# Designing a minibinder against AcpK

The binder covers a mostly helical surface of AcpK, a bacterial acyl-carrier protein of polyketide biosynthesis. A serine, methionines and acidic residues lie on one part of this surface, with leucine, valine and phenylalanine side chains nearby. The 84-residue minibinder meets it mainly through its third and fourth helices.

Target sequence: MTVDDIRSLIEQAVRQVVPGIGERRIDASDSLEALGADSMDRADIVMDVLAGMQLRVPLVETFGPRDIGELATRLHALSGQSAQRRG

Starting binder: SELEALKALIREKFEAEIPPSPELNELGELIADQAEKFVEAGISVSAIEEFGQNLIDVVRERLEEGVPVSEIRGMLEKLIAPMQ

Predicted starting complex, target first:
């Protein structure tokens, strides 16, 4: 799963979770807050994306990124760490 | 200890933003106790602090909306349950 795939999952989750998002353009430089997500919406979005990635990590590990692009990069990195357990 | 300092910081932040009551004070303790578990699991302190602030924000925002404290507790328990 690529960073671009994860970004598509994030965009899909934002459209499902954020009230009134409609047809608004969602860019990688947007923060979830700027798109209208409150603290619970942010958590719901990330949890939906983790489910779509089949990635089982604590939600706390996803905190730090300031925009959708950084979030996609962080989630991609976490998925790579999870795959390394096969050693 | 550093664990007691982290828990005290979380309690201090919670008390600064959330009105005191027995029910609400229990939520502050829930967040502080979970932060300790994350430290013991090796999660970075900075991530724990940002996540803890997000949990405090959930409590504050839901209280402003009039959500019952018992329901807010359920929301927190869902968010801190890392591998469901």
């Amino acid at each position: 799963m690529t960073v671009d795939d994860i970004r598509s999952l994030i965009e899909q989750a934002v459209r499902q979770v954020v009230p009134g998002i409609g047809e608004r353009r969602i860019d990688a430089s947007d923060s979830l807050e700027a798109l209208g997500a409150d603290s619970m919406d942010r958590a719901d979005i990330v949890m939906d994306v983790l489910a779509g990635m089949q990635l089982r990590v604590p939600l706390v590990e996803t905190f730090g990124p300031r925009d959708i692009g950084e979030l996609a990069t962080r989630l991609h990195a976490l998925s790579g760490q999870s795959a390394q357990r096969r050693g | 200890s550093e664990l007691e300092a982290l828990k005290a910081l979380i309690r201090e932040k919670f008390e600064a933003e959330i009105p005191p009551s027995p029910e609400l004070n229990e939520l502050g303790e829930l967040i502080a106790d979970q932060a300790e578990k994350f430290v013991e699991a090796g999660i970075s302190v900075s991530a724990i602090e940002e996540f803890g602030q997000n949990l405090i924000d959930v409590v504050r925002e839901r209280l402003e909306e009039g959500v019952p404290v018992s329901e807010i507790r359920g929301m927190l328990e869902k968010l801190i349950a890392p591998m469901q």

All structures here are computed, and every binding outcome is a prediction drawn from a modelled interface. Each variant is built on the incumbent, the best design so far, and compared with it. Swaps always refer to the binder.

## 1. F38M and V58T

The F38M, V58T variant is predicted to lose much of its affinity for the target. In the starting binder, F38 on helix 2 rests against target V60, while V58 on helix 3 touches target S39 and M40 and hydrogen-bonds to S39 through its backbone. Threonine puts a hydroxyl into that partly greasy contact, but the variant has no reliable pose, so neither swap can be singled out.

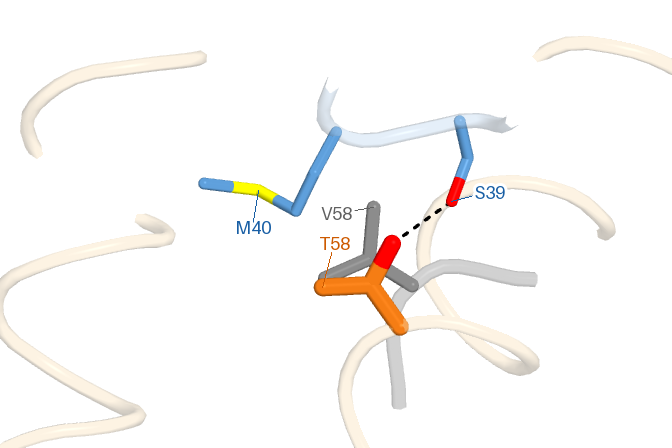
Binder swap V58T beside target S39 and M40, with the old side chain gray, the new one orange and target residues blue. Only one of the repeated predictions is pictured each time, with dashes for its possible hydrogen bonds; the description keeps to bonds found in a majority of the models.

## 2. F38D

When you put F38D into the binder, predicted affinity rises. The short aspartate only grazes target V60, where the phenylalanine had packed, and binder A47 gains contact with target F63. Removing the ring may let helix 3 settle better, though the contacts do not establish this. F38D is carried forward.

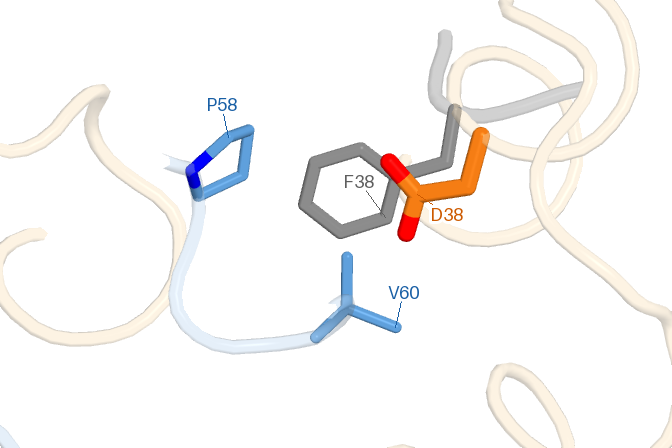
Binder swap F38D near target P58 and V60.

## 3. L79F

If the incumbent is edited by L79F, it is expected to bind less strongly. Binder L79, on helix 4, sits among target M40, A43, M47 and L59. Phenylalanine keeps these neighbours and adds target D44. Binder R62 and M75 also reach target M40, and binder K78 forms a salt bridge with D44. The extra contacts bring no benefit, perhaps because a rigid ring fits this hollow less well than leucine.

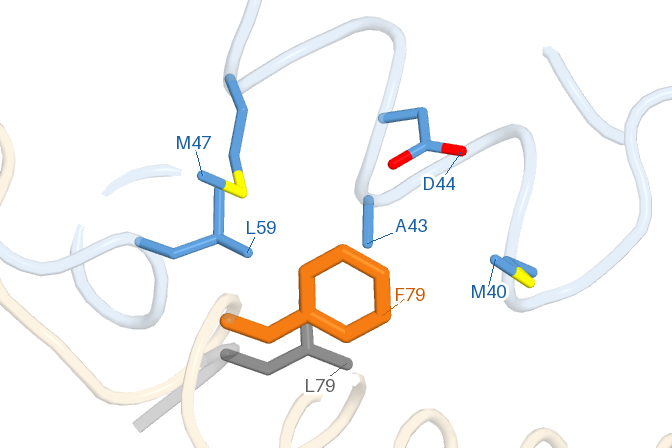
Binder swap L79F among target M40, A43, D44, M47 and L59.

## 4. F51Y, V58Q and R62Y

The F51Y, V58Q, R62Y variant is predicted to lose a great deal of affinity. In the incumbent, F51 lies against target L59, V60 and F63, V58 covers target S39 and M40, and R62 pairs with target D38. These helix 3 swaps add polar groups at two hydrophobic contacts and remove a favorable charge. Any could matter, and no dependable complex emerges to tell them apart.

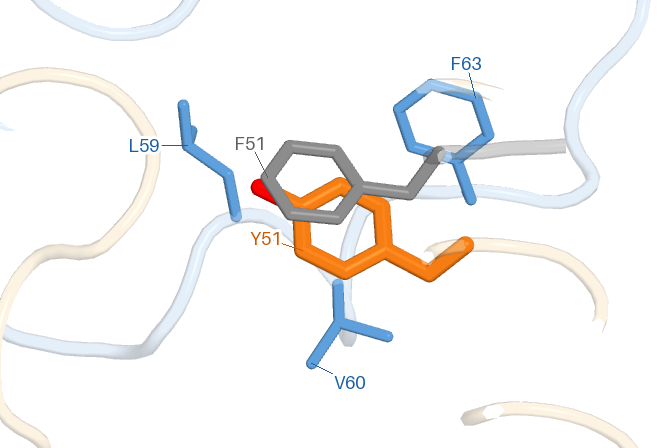
Binder swap F51Y with target L59, V60 and F63.

## 5. N54F

With N54F in the binder, predicted affinity falls. The asparagine on helix 3 lies between target S39 and F63, and phenylalanine extends that reach to A43 and L59. Meanwhile binder E50 loses its packing on target F63, L79 loses target A43, and the V58 backbone bond to S39 disappears. The ring seems to win its contacts by crowding its neighbours.

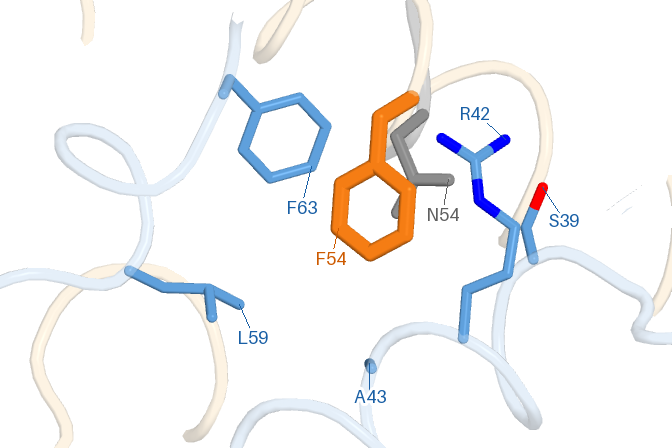
Binder swap N54F amid target S39, R42, A43, L59 and F63.

## 6. N54Q

Edited by N54Q, the binder is expected to hold the target less strongly. Glutamine stays against target F63 and trades packing on S39 for a hydrogen bond to its backbone. Binder K78 gains target M47, and the backbone of binder Q84 bonds to target R56. The contacts do not explain the loss, though ordering a longer polar side chain may cost more than its bond repays.

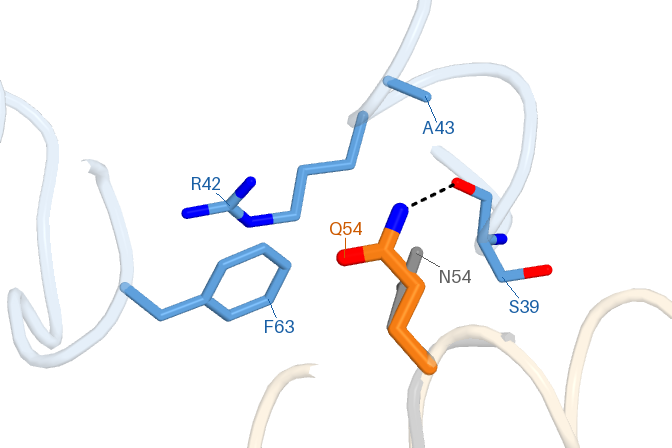
Binder swap N54Q beside target S39, R42, A43 and F63.

## 7. D57Y, E61Y and M83T

The D57Y, E61Y, M83T variant is predicted to bind far more weakly. Binder position 57 skims target S39 either way. Binder E61 had hydrogen-bonded to S39 and its backbone, whereas tyrosine simply leans on target D38. In the binder's tail, threonine hardly reaches target R56 and V57, which M83 had covered.

Binder R62 gains target M40 but loses its salt bridge, the V58 backbone bond breaks, and L79 leaves M40. Removing the like-charge pairing of binder E61 with target D38 apparently cannot offset these combined losses.

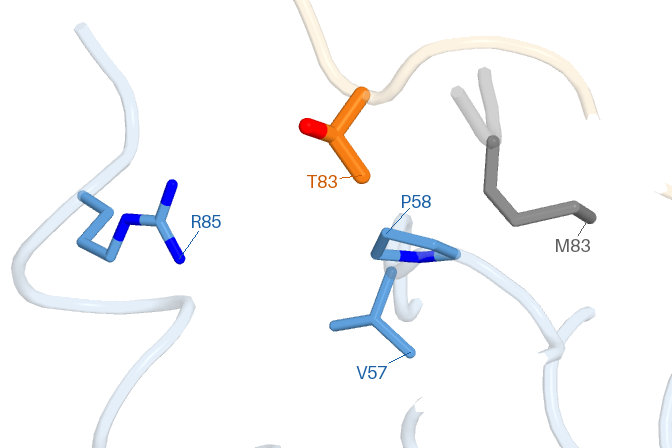
Binder swap M83T near target V57, P58 and R85, with the old binder laid onto the new pose.

## 8. D38E

When D38E goes into the binder, predicted affinity drops. The extra methylene restores packing on target V60 while keeping the negative charge. Both phenylalanine and glutamate press on V60 and both fare worse than aspartate, which suggests that a short side chain suits this edge.

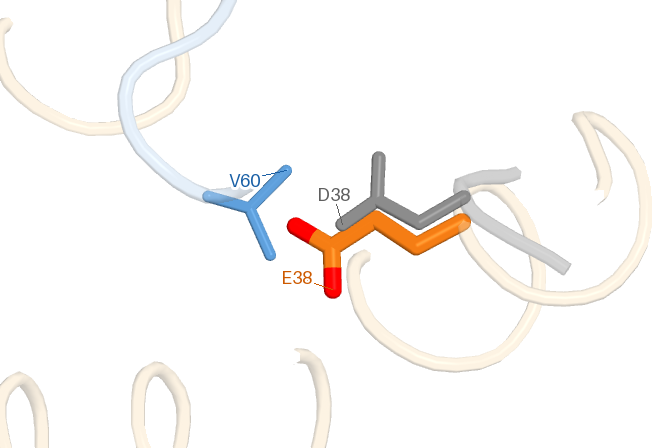
Binder swap D38E next to target V60.

## 9. D38E, E50L and F51L

If the binder carries D38E, E50L and F51L, it is expected to bind less strongly. Binder E38 again meets target V60. L50 keeps target F63 but cannot make the glutamate's hydrogen bond to the G64 backbone, and L51 keeps V60 and F63 but falls short of L59. Binder A47 loses F63, while binder E61 and K78 pick up target D38 and M47, respectively. Since D38E is unfavorable alone, the cost of the leucines remains uncertain.

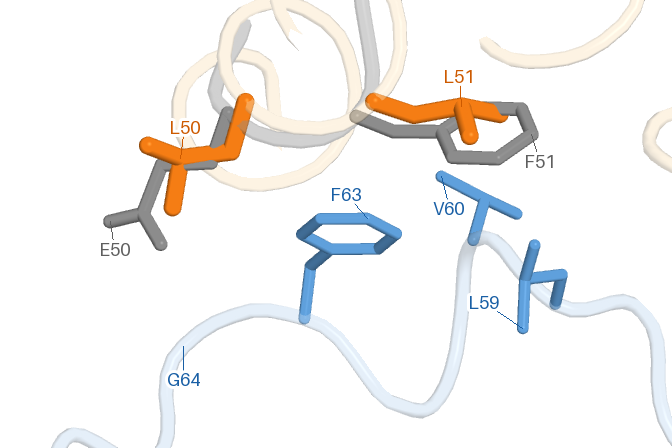
Binder swaps F51L and E50L facing target L59, V60, F63 and G64.

## 10. I48Q, F51R and E61L

The I48Q, F51R, E61L variant is predicted to suffer a large loss of affinity. Binder I48 only brushes target V60, but F51 fills the hydrophobic patch and E61 bonds to target S39. Arginine brings charge to that patch, and leucine has no side-chain hydrogen bonds to offer. Both are plausible causes, although the model cannot place this variant with confidence.

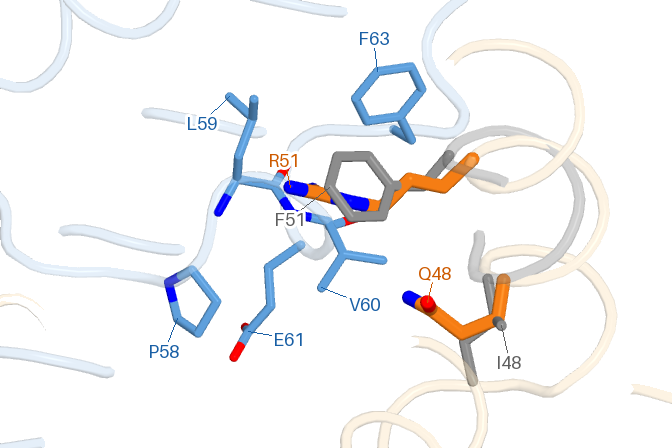
Binder swaps F51R and I48Q near target P58, L59, V60, E61 and F63, with the variant laid onto the earlier design's pose.

## 11. F51W

When you put F51W into the binder, predicted affinity falls steeply. Tryptophan touches the same target L59, V60 and F63, yet binder A47 loses F63 and binder L79 loses target A43. The larger ring may prop the surfaces apart. This isolated swap suggests that shape matters here as well as hydrophobicity.

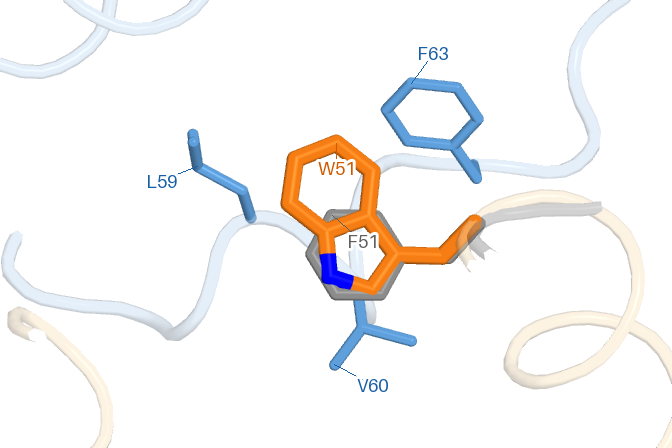
Binder swap F51W against target L59, V60 and F63.

## 12. F51L and E61T

Edited by F51L and E61T, the binder is expected to bind far less strongly. Leucine again misses target L59, and threonine makes no lasting contact where glutamate had bonded to target S39. Binder K78 gains target M47, but the A47 contact with F63, the M83 contact with R56 and the V58 backbone bond all go. The earlier F51L variant kept binder E61 and lost less, hinting that the S39 bonds matter, though its other swaps differ too.

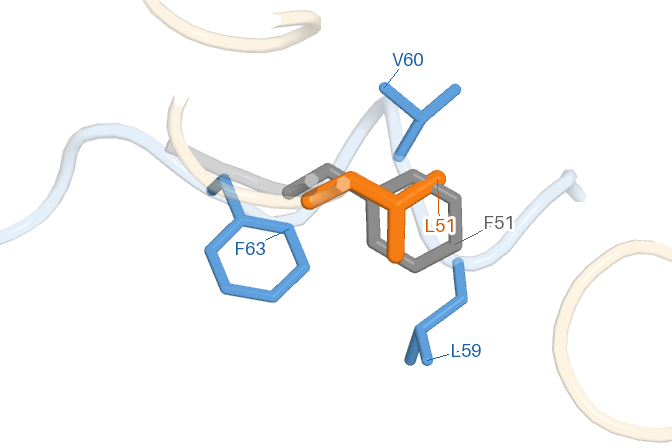
Binder swap F51L beside target L59, V60 and F63.

## 13. I43R and V58F

The I43R, V58F variant is predicted to give up much of its affinity. Binder I43, in a loop, rests on target V60 and E61. Arginine touches P58 and V60 and forms a salt bridge with that glutamate. Binder F58 keeps target M40 and the backbone bond to S39, but no longer packs on the serine.

The whole binder shifts, taking L79 off target M40 and A43, and M83 off R56. The new salt bridge seems poor compensation for the disturbed fit, whichever swap causes it.

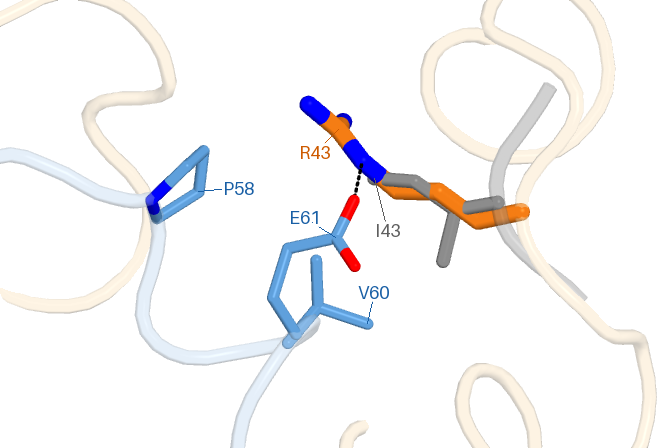
Binder swap I43R near target P58, V60 and E61.

## 14. N54D

With N54D in the binder, predicted affinity drops sharply. Aspartate keeps target S39 and F63 and adds a salt bridge to target R42, so the contacts alone do not account for the result. One possibility is that stripping water from a carboxylate beside F63 costs more than the ion pair returns.

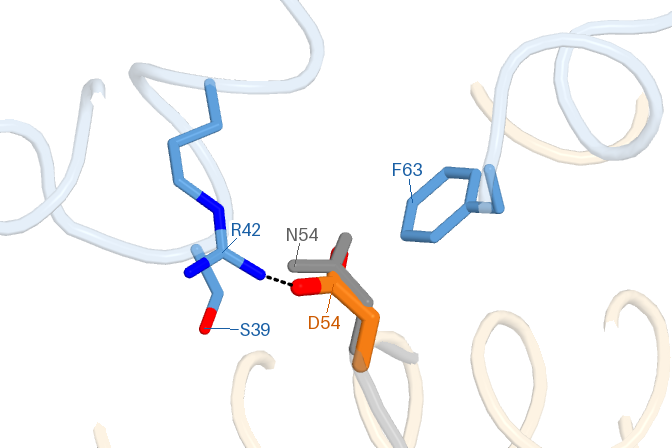
Binder swap N54D with target S39, R42 and F63.

## 15. A47L and E71Q

If the binder is edited by A47L and E71Q, it is expected to bind more strongly. Leucine on helix 3 offers target F63 more hydrophobic surface than alanine. Position 71 on helix 4 makes no stable contact either way, though shedding a negative charge could help against an acidic target. Binder K78 gains target M47, while N54 leaves S39 and V58 loses its backbone bond. Leucine is the more direct explanation, but neither swap is tested alone. Both are carried forward.

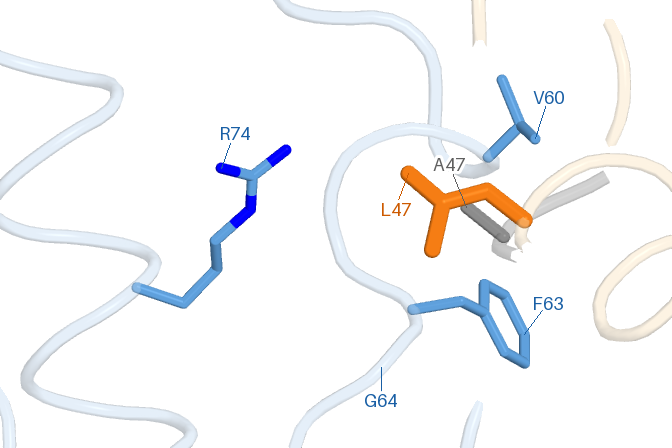
Binder swap A47L near target V60, F63, G64 and R74.

## 16. V58A, L79E and Q84R

The V58A, L79E, Q84R variant is predicted to bind much more weakly. Alanine keeps target S39 but loses M40. Glutamate retains only A43 from the hollow that L79 filled, and binder residue 84 stays at the fringe of target R56. Binder R62 gains M40, but the overall loss of hydrophobic cover, with a charge placed in the hollow, probably outweighs it.

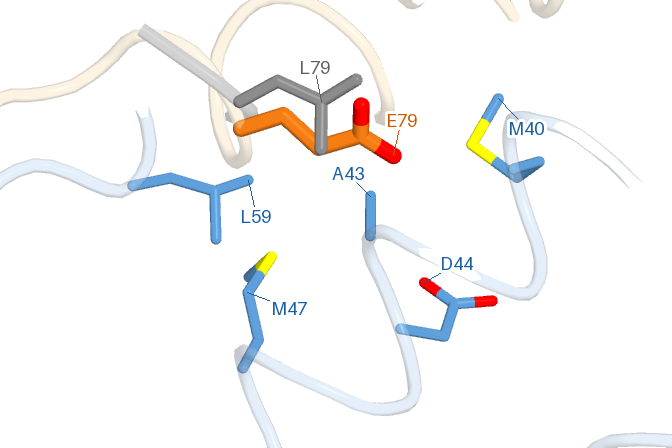
Binder swap L79E among target M40, A43, D44, M47 and L59.

## 17. N54L, R62K and L63A

When you put N54L, R62K and L63A into the binder, predicted affinity rises. Leucine keeps the contact with target F63, plausibly suiting it by being nonpolar without the bulk of phenylalanine. Lysine preserves the salt bridge to target D38 and also lies against M40. Binder position 63 stays clear of the target, and binder I43 loses target E61. The credit belongs to the three swaps together, and all are kept.

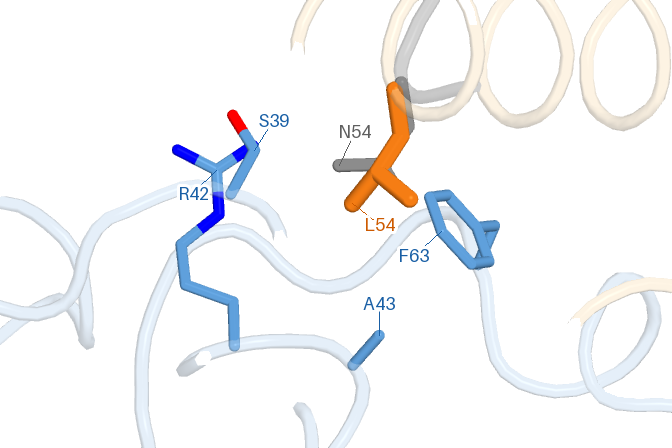
Binder swap N54L beside target S39, R42, A43 and F63.

## What the target wants

The best design carries F38D, A47L, N54L, R62K, L63A and E71Q. It has a confidently modelled interface and is predicted to bind far better than the starting binder.

Final binder: SELEALKALIREKFEAEIPPSPELNELGELIADQAEKDVEAGISVSLIEEFGQLLIDVVREKAEEGVPVSQIRGMLEKLIAPMQ

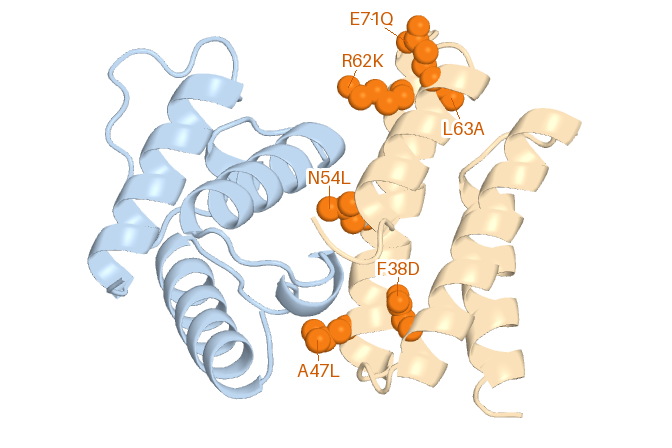
The final complex, with the target pale blue, the binder pale orange and side chains that differ from the start as orange spheres.

The predictions favor closely fitted hydrophobic side chains on two patches. Target L59, V60 and F63 take phenylalanine at binder 51, flanked by I43, L47 and L54. Target M40, A43 and M47, together with L59, take leucine at binder 79, with V58 and M75 helping to cover M40.

Around these patches, the favored designs keep binder E50 bonded to the target G64 backbone, binder E61 bonded to target S39, and a positive residue at binder 62 facing target D38. In the final model, binder K78 also pairs with target D44, and M83 covers target R56 and V57. Binder position 38 does best with a short aspartate.

The predictions disfavor a larger ring at binder 51, phenylalanine at 54 or 79, and glutamine or aspartate at 54. Variants that replace V58 or E61, or put charge at 51 or 79, also fare badly, though always alongside other swaps. An added contact or salt bridge is worth judging by what it buries and which neighbouring contacts it displaces.